# Side-chain changes in a nanobody against ketosteroid isomerase

The target was ketosteroid isomerase from Mesorhizobium, possibly a single domain of it.

Target sequence: MCEASPDLPELYAENTSVVHPFDPLKRPELVGREALRRHFGAMKGTPTIRLEPTNIHVHETADPEVIVAEFSYAGHVIESGEAVSYPCIFVMRVRNGEIVESRDYVDHVGSAEARGMLSDLMEKIRQKRLTSSANAG

Starting nanobody, numbered sequentially along the chain: QVQLVESGGGLVQAGGSLRLSCAASGSSISIYLVGWYRQAPGKQRDFLAVIYTSGTIYYADSVKGRFTISRDNAKNTAYLQMNSLKVEDTAVYYCAAVGPYGSRSVYWGQGTQVTVSS

Here is the predicted structure of the unmutated complex.
């Protein structure tokens, strides 16, 4: 059965692992359901955008535990109403009805643009490069 | 690619009603998030309502209770029912659709004029 919302912490195993391989900031792995709960909780500040997963296509693989979910987050900017979307592919291992591992391939640039945070993202990337150059010495 | 054509605009007395249609072609409207917007001369575009592919609906506070968005996938058409119209509702009304696989793919109709007379 196709799931309508794969972002709920209760869908994940207690000892789950979530990574974002396309993340330009190379943020660390989220380990465990509690780390996911804190991650989703931090997103509840002053929301500027409302999104839902849509156009979900789930592909089975040769490994019966591994599925690939293709979908988009689509929604609108709350204040302006501007319609937005960006694509995602999640490669997940599911065991006993729970997600035990997920690689979340997200359009991070599209997400930042939809949230009005593209300049912020570019500045954070620039700052990370400057820190890496300073440490090389 | 989806093409959108609005219809149903016109001249109406204050307090009256109109139903706008947003007919889609080239693709099924069911895979798109669809929104209604308006723009009066010299003003920025205003958000009115949006219907998600799931059927979830959101309205701008300025029109909540007076306007109703809906979608009929069999007719490939979205609608905006506008009741209790006011002179300040006078504008060109647009529908827009955001399709799968990209936040930059927004498809707009050409617009339909709504004029509310006192």
């Amino acid at each position: 059965m196709c799931e309508a919302s794969p972002d709920l912490p209760e869908l994940y195993a207690e000892n789950t692992s979530v990574v974002h391989p396309f993340d330009p900031l190379k943020r660390p792995e989220l380990v465990g359901r509690e780390a996911l709960r804190r991650h989703f909780g931090a997103m509840k500040g002053t929301p500027t955008i409302r999104l839902e997963p849509t156009n979900i296509h789930v592909h089975e693989t040769a490994d019966p535990e591994v599925i690939v979910a293709e979908f988009s987050y689509a929604g609108h900017v709350i204040e302006s109403g501007e319609a937005v979307s960006y694509p995602c592919i999640f490669v997940m291992r599911v065991r006993n009805g729970e997600i035990v591992e997920s690689r979340d391939y997200v359009d991070h640039v599209g997400s930042a643009e939809a949230r009005g945070m593209l300049s912020d993202l570019m500045e954070k990337i620039r700052q990370k490069r400057l820190t890496s150059s300073a440490n090389a010495g | 690619q989806v093409q959108l054509v609005e219809s149903g605009g016109g001249l109406v007395q204050a307090g009256g009603s109109l139903r706008l249609s947003c007919a889609a072609s080239g693709s099924s409207i069911s895979i798109y998030l669809v929104g209604w917007y308006r723009q009066a001369p010299g003003k920025q575009r205003d958000f009115l309502a949006v219907i998600y592919t799931s059927g979830t609906i959101y309205y701008a506070d300025s029109v909540k209770g007076r306007f109703t968005i809906s979608r009929d996938n069999a007719k490939n058409t979205a609608y905006l029912q506008m009741n209790s119209l006011k002179v300040e509702d006078t504008a060109v009304y647009y529908c827009a659709a955001v399709g799968p696989y990209g936040s930059r793919s927004v498809y707009w109709g050409q617009g339909t004029q709504v004029t509310v007379s006192s």

All structures and outcomes described here were computed, and none was measured.

## Mutant 1: glycine 102 to phenylalanine

In the binder's CDR3, the backbone of Gly102 hydrogen-bonded to target Ser85. Changing it to phenylalanine rendered the binder less potent in the prediction, and the starting design remained the incumbent. Phe102 made no stable contact, perhaps because the loop needed glycine's small size or flexibility to approach this strand.

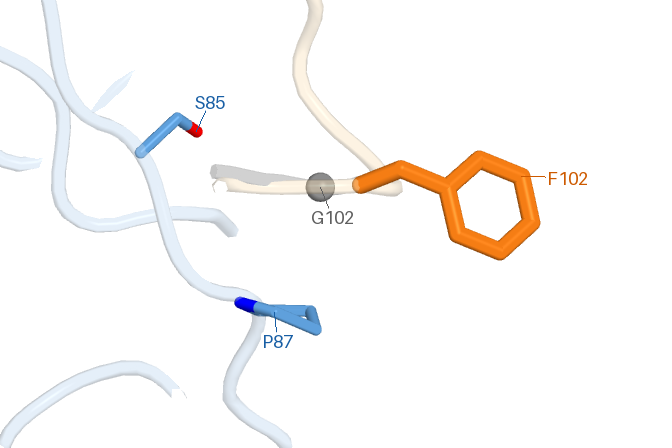
Glycine 102 to phenylalanine near target Ser85 and Pro87, with the old side chain gray, the new one orange and target residues blue. Here and below, any dashes link polar atoms that lie close in one sampled model; the description keeps to bonds found in a majority of the models.

## Mutant 2: serine 54 to threonine

Ser54, in CDR2, hydrogen-bonded to target Glu52. In terms of predicted binding, threonine made the binder inferior to the incumbent. The bond survived and binder Thr53 settled against Glu52, but binder Ile31 and Thr53 lost their hydrogen bonds to target Asn55 and Thr54, respectively. The added methyl group may have shifted these neighbors.

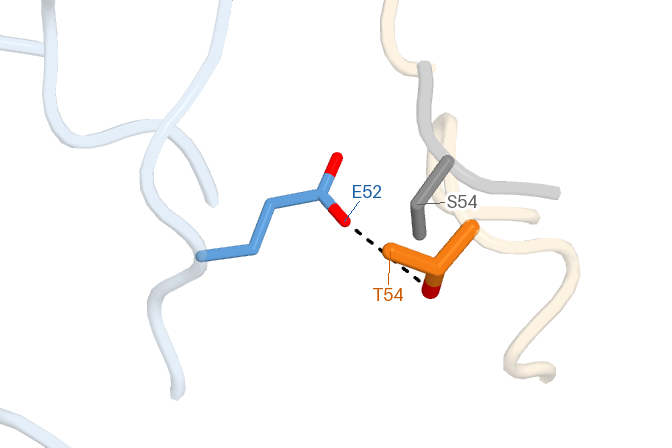
Serine 54 to threonine beside target Glu52.

## Mutant 3: leucine 33 to phenylalanine and tyrosine 101 to phenylalanine

Leu33, in CDR1, rested on target Gly75, while the backbone of Tyr101, in CDR3, hydrogen-bonded to target Ser72. With both changed to phenylalanine, predicted binding was greatly reduced. The mutant could not be placed reliably on the target. Crowding at Gly75 or loss of the tyrosine hydroxyl could have been responsible.

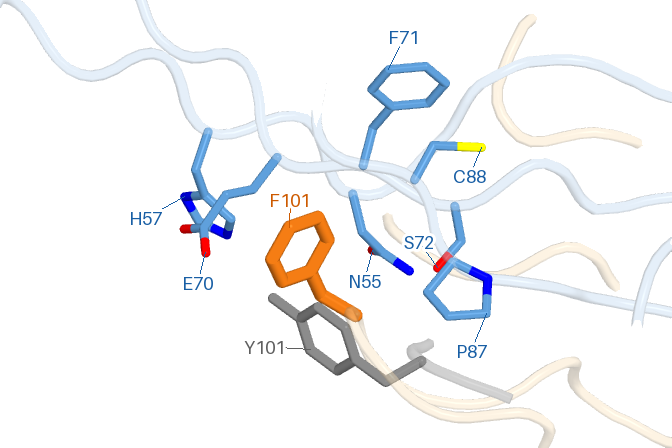
Tyrosine 101 to phenylalanine among target residues including Asn55, Glu70, Phe71 and Ser72.

## Mutant 4: tyrosine 58 to phenylalanine

Tyr58, in CDR2, lay against target Arg50 and His76. Modelling phenylalanine here suggested essentially unchanged binding, and the incumbent was retained. Phe58 met the same residues, implying that the ring supplied most of this position's contribution in the starting design.

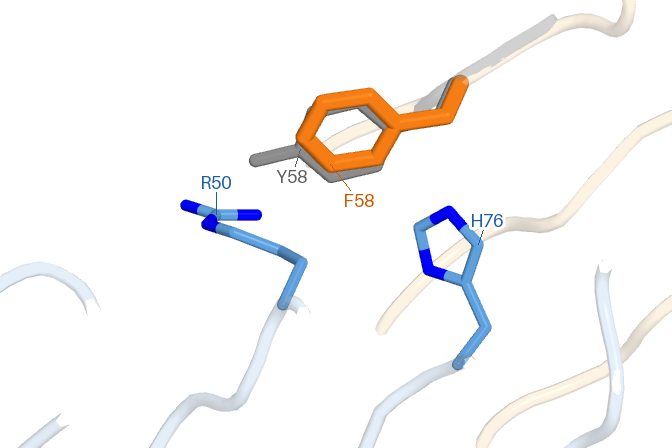
Tyrosine 58 to phenylalanine beside target Arg50 and His76.

## Mutant 5: isoleucine 31 to leucine and tyrosine 52 to asparagine

The backbone of Ile31, in CDR1, hydrogen-bonded to target Asn55. Tyr52, in CDR2, lay against target Leu51, Glu52, Gly75 and His76, and hydrogen-bonded to His76 and the Arg50 backbone. With both changes, the direction of predicted binding was steeply downward. No dependable binding arrangement emerged. Asparagine probably could not fill the tyrosine's space, although Leu31 may also have contributed.

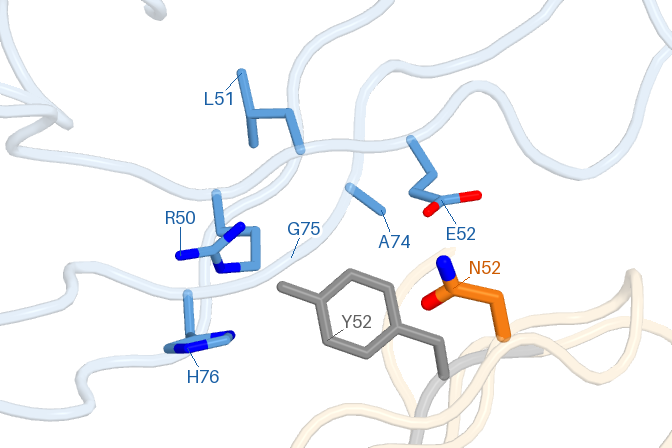
Tyrosine 52 to asparagine among target Arg50, Leu51, Glu52, Ala74, Gly75 and His76.

## Mutant 6: serine 54 to arginine

Ser54, the CDR2 partner of target Glu52, was changed to arginine. The model suggested that this left affinity far lower than before. Although arginine can pair with glutamate, the complex could not be modelled with confidence, leaving no contacts to explain the loss.

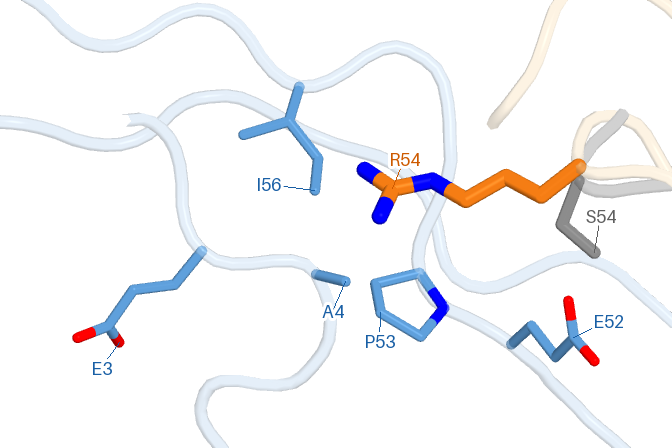
Serine 54 to arginine, laid onto the incumbent's pose near target Glu3, Glu52 and Pro53.

## Mutant 7: proline 100 to aspartate

Pro100, in CDR3, leaned on target Asn55. Aspartate rendered the binder more potent in the prediction, and this mutant became the incumbent. Asp100 only grazed target Asn55 and Ser72, but binder Tyr101 gained packing and a hydrogen bond with target Glu70, and binder Tyr58 bonded to target Arg50. The benefit may have come from removing proline's backbone constraint.

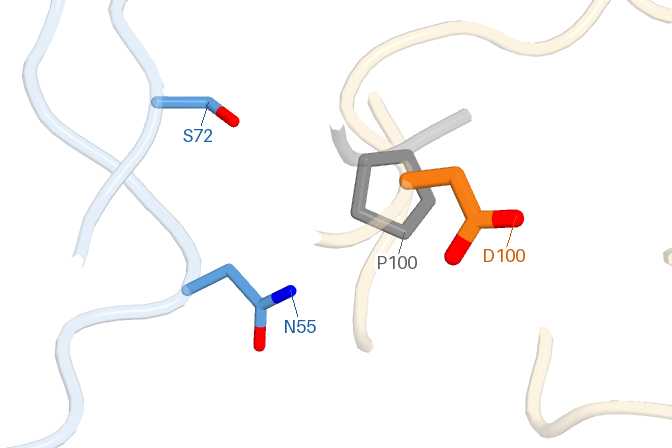
Proline 100 to aspartate near target Asn55 and Ser72.

## Mutant 8: aspartate 100 to glutamine and serine 103 to lysine

In CDR3, Asp100 lightly touched target Asn55 and Ser72, and the Ser103 backbone hydrogen-bonded to target Ser85. Glutamine and lysine together presumably made the binder inferior to the incumbent. Gln100 remained peripheral, Lys103 found no lasting partner, and binder Tyr58 lost its bond to target Arg50. Framework packing near target Ser80 and Gly81 also loosened, suggesting an effect beyond the changed loop.

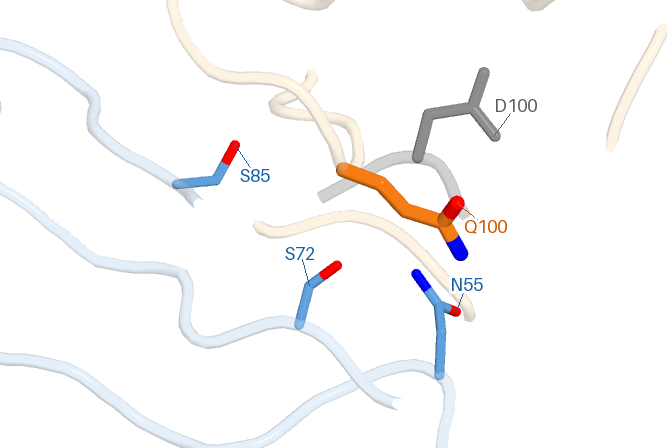
Aspartate 100 to glutamine near target Asn55, Ser72 and Ser85.

## Mutant 9: serine 54 to arginine and serine 103 to isoleucine

Ser54 bonded to target Glu52, and the Ser103 backbone to target Ser85. With arginine and isoleucine in their places, binding was presumably reduced. Arg54 formed a salt bridge with target Glu3 instead, Ile103 made no persistent contact, and binder Val98 moved from target Ala83 and Val84 to Ala74. The new charge pair apparently did not offset the lost contacts.

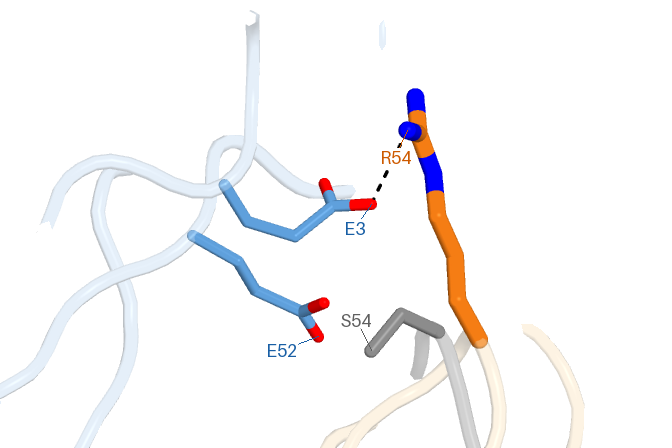
Serine 54 to arginine near target Glu3 and Glu52.

## Mutant 10: serine 54 to histidine and tyrosine 58 to aspartate

In CDR2, Ser54 bonded to target Glu52, while Tyr58 lay against target Arg50 and His76 and bonded to Arg50. Modelling the two changes suggested much poorer binding. Asp58 formed a salt bridge with Arg50 and a hydrogen bond with His76, but His54 only skimmed Glu52, and binder Val98 left target Ala83 and Val84. Charge may have been a poor substitute for the ring, though histidine could have shared the cost.

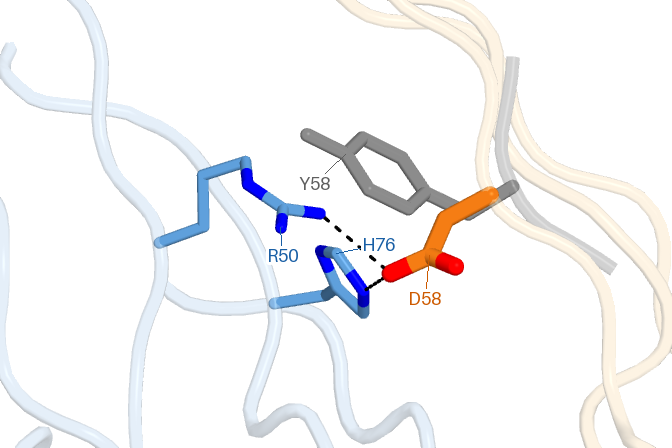
Tyrosine 58 to aspartate beside target Arg50 and His76.

## Mutant 11: serine 54 to isoleucine and aspartate 100 to glycine

Ser54 bonded to target Glu52, and Asp100 made glancing contact with target Asn55 and Ser72. With isoleucine and glycine, the direction of predicted binding was upward, and both changes passed into the new incumbent. Ile54 scarcely met Glu52, whereas the Gly100 backbone bonded to Ser72. Binder Ile31 gained a backbone-to-backbone bond with Asn55, and binder Tyr32 settled against that residue, although some packing at target Ser80, Gly81 and Val84 was lost. Glycine may have let the loops sit closer, but neither change was tested alone.

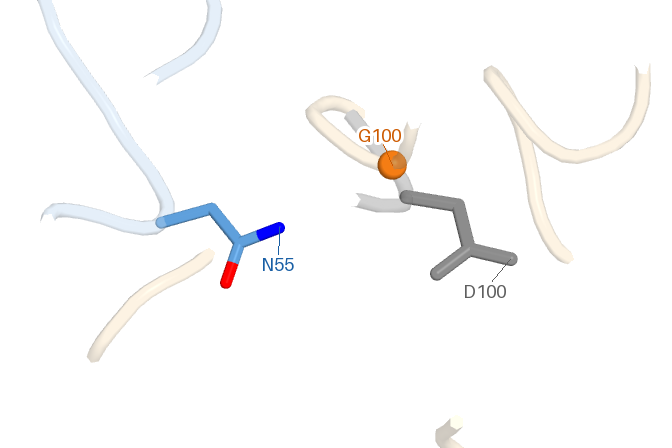
Aspartate 100 to glycine near target Asn55.

## Mutant 12: glycine 100 to proline and serine 105 to tyrosine

In CDR3, the Gly100 backbone bonded to target Ser72, and Ser105 brushed target Ser85. The model suggested that proline and tyrosine together left affinity far lower. Pro100 kept the Ser72 bond and leaned on target Asn55, while Tyr105 had no stable partner. Binder Tyr32 left Asn55, and binder Ile31 lost its backbone-to-backbone pairing there, though it still hydrogen-bonded to Asn55. Proline again appeared unfavorable, but Tyr105 could not be excluded as a cause.

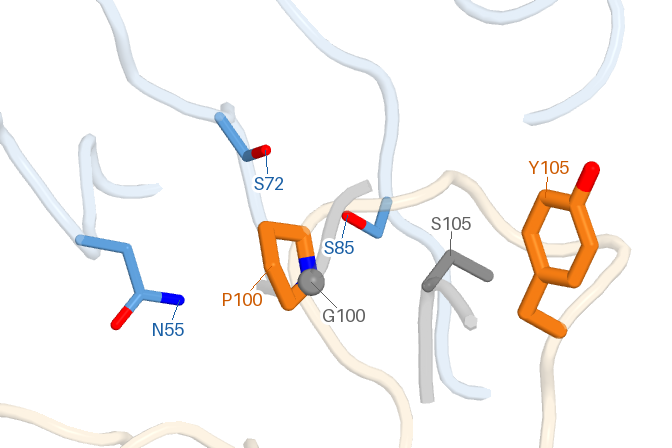
Glycine 100 to proline and serine 105 to tyrosine near target Asn55, Ser72 and Ser85.

## Mutant 13: tyrosine 32 to histidine and tyrosine 101 to phenylalanine

Tyr32, in CDR1, rested on target Asn55. Tyr101 lay against target Asn55, Phe71 and Ser72 and bonded to the Asn55 backbone. The two changes rendered the binder far less potent in the prediction, and its placement became uncertain. Phenylalanine lacks the hydroxyl that probably made that bond, but, as in mutant 3, an accompanying change obscured its role.

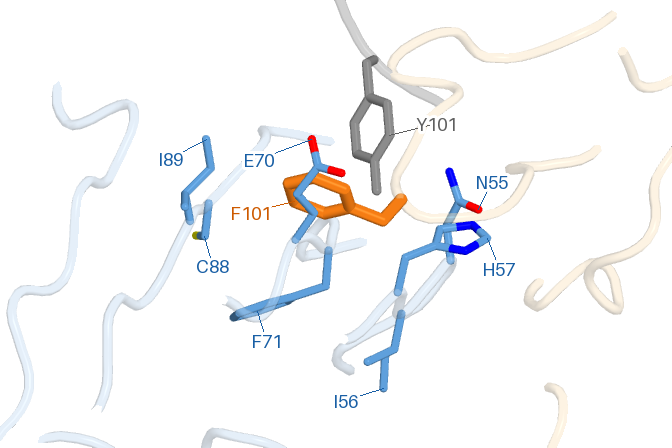
Tyrosine 101 to phenylalanine, laid onto the incumbent's pose near target Asn55, His57, Glu70 and Phe71.

## Mutant 14: tyrosine 52 to tryptophan and tyrosine 58 to arginine

Both CDR2 tyrosines engaged target Arg50 and His76, with Tyr52 also reaching Leu51, Glu52 and Gly75. Tryptophan and arginine presumably made the binder far inferior to the incumbent. It adopted a different pose, with Trp52 against target Ile67, Val94, Gly97 and Ile99, and Arg58 in a salt bridge with target Glu98. The original site may have rejected the larger ring, a positive charge beside Arg50, or both.

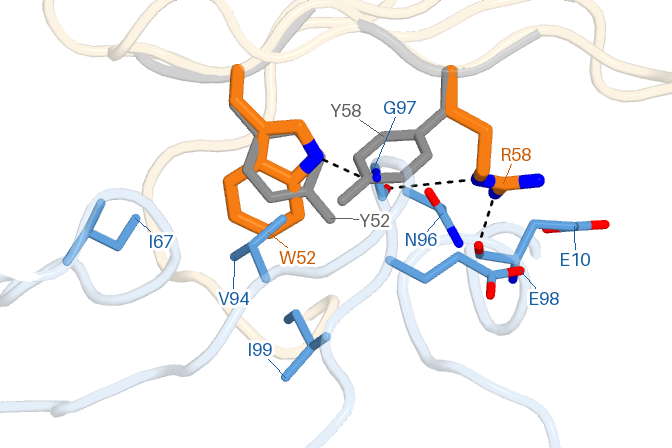
Tyrosine 52 to tryptophan and tyrosine 58 to arginine, with the incumbent laid onto the mutant's pose near target Glu10, Ile67, Val94 and Glu98.

## Mutant 15: isoleucine 31 to leucine and glycine 99 to proline

Ile31 lay against target Asn55 and paired with its backbone, while the backbone of Gly99, in CDR3, bonded to target Asn55 and Ser72. With leucine and proline introduced, binding was presumably much reduced. Leu31 only brushed Asn55, Pro99 disengaged, and binder Tyr32 and Tyr101 also lost Asn55. New salt bridges from binder Arg104 to target Asp107 and Glu113 did not compensate. Proline's rigidity and missing amide hydrogen offered a plausible, though unisolated, explanation.

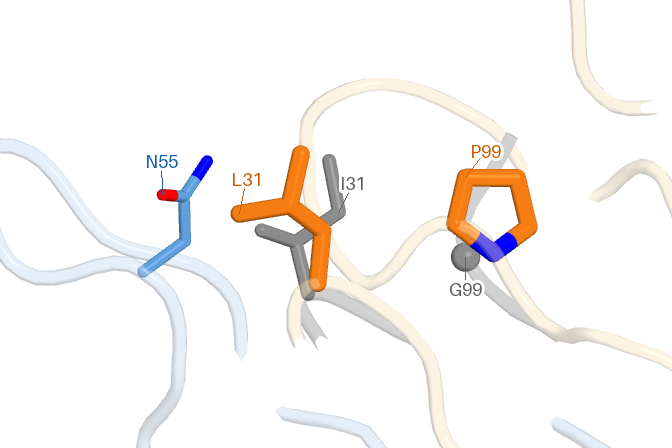
Glycine 99 to proline and isoleucine 31 to leucine, with the incumbent laid onto the mutant's pose near target Asn55.

## Mutant 16: tyrosine 101 to glutamine

Tyr101 bonded to the backbone of target Asn55 and lay against Asn55, Phe71 and Ser72. Modelling glutamine suggested poorer binding, and the incumbent stood. Gln101 made only faint contact with those residues and target Glu70, so a flexible polar side chain apparently could not replace the hydroxyl-bearing ring.

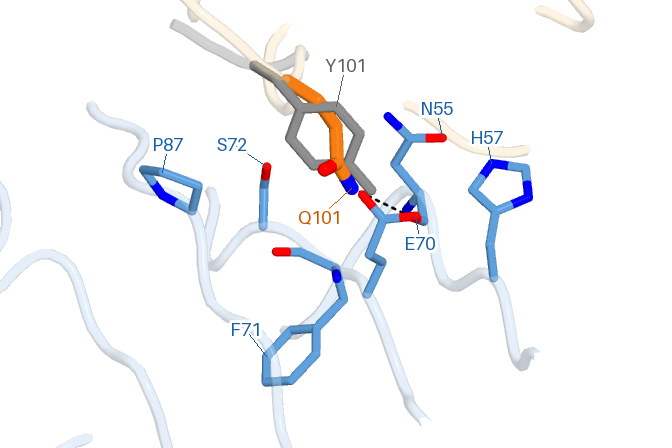
Tyrosine 101 to glutamine among target Asn55, His57, Glu70, Phe71, Ser72 and Pro87.

## The final design and the target's preferences

Mutant 11 was the best design overall. It differed from the start by serine 54 to isoleucine and proline 100 to glycine, the latter by way of aspartate. It was predicted to bind better than the start, with moderate confidence in the modelled interface.

Final sequence: QVQLVESGGGLVQAGGSLRLSCAASGSSISIYLVGWYRQAPGKQRDFLAVIYTIGTIYYADSVKGRFTISRDNAKNTAYLQMNSLKVEDTAVYYCAAVGGYGSRSVYWGQGTQVTVSS

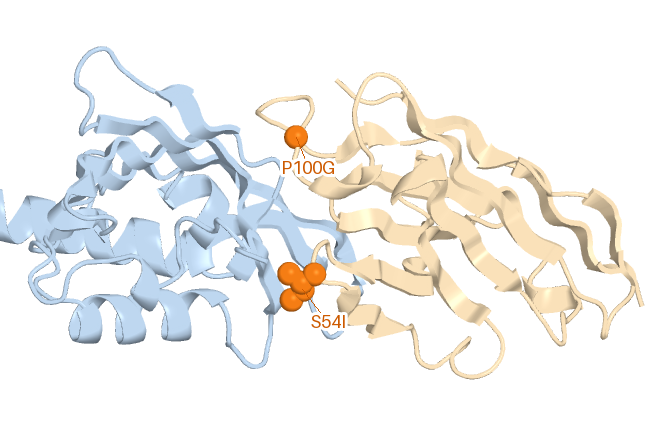
The final complex, with the target pale blue, the binder pale orange and side chains differing from the start as orange spheres.

The predictions favored complementing two patches on the target's strands and adjoining loops. At target Arg50 to Glu52, Gly75 and His76, they favored tyrosine at binder position 52 and an aromatic ring at 58, where phenylalanine matched tyrosine in the starting design. At target Asn55 and Ser72, they favored backbone hydrogen bonds from Ile31, Gly99 and Gly100, supported by the rings of Tyr32 and Tyr101. Binder Leu33 and Val98 covered small target residues among Ala74, Gly75 and Ala83, while framework Tyr37 and Phe47 met Gly81. Position 54 did not need its hydrogen bond, at least when isoleucine accompanied Gly100.

The predictions disfavored phenylalanine at 102, glutamine at 101, and threonine or arginine at 54. Proline at 100 was also disfavored, as were, on the evidence of paired changes only, proline at 99, larger residues at 103 and 105, and charges at 58. New salt bridges did not make up for losing close aromatic and backbone contacts.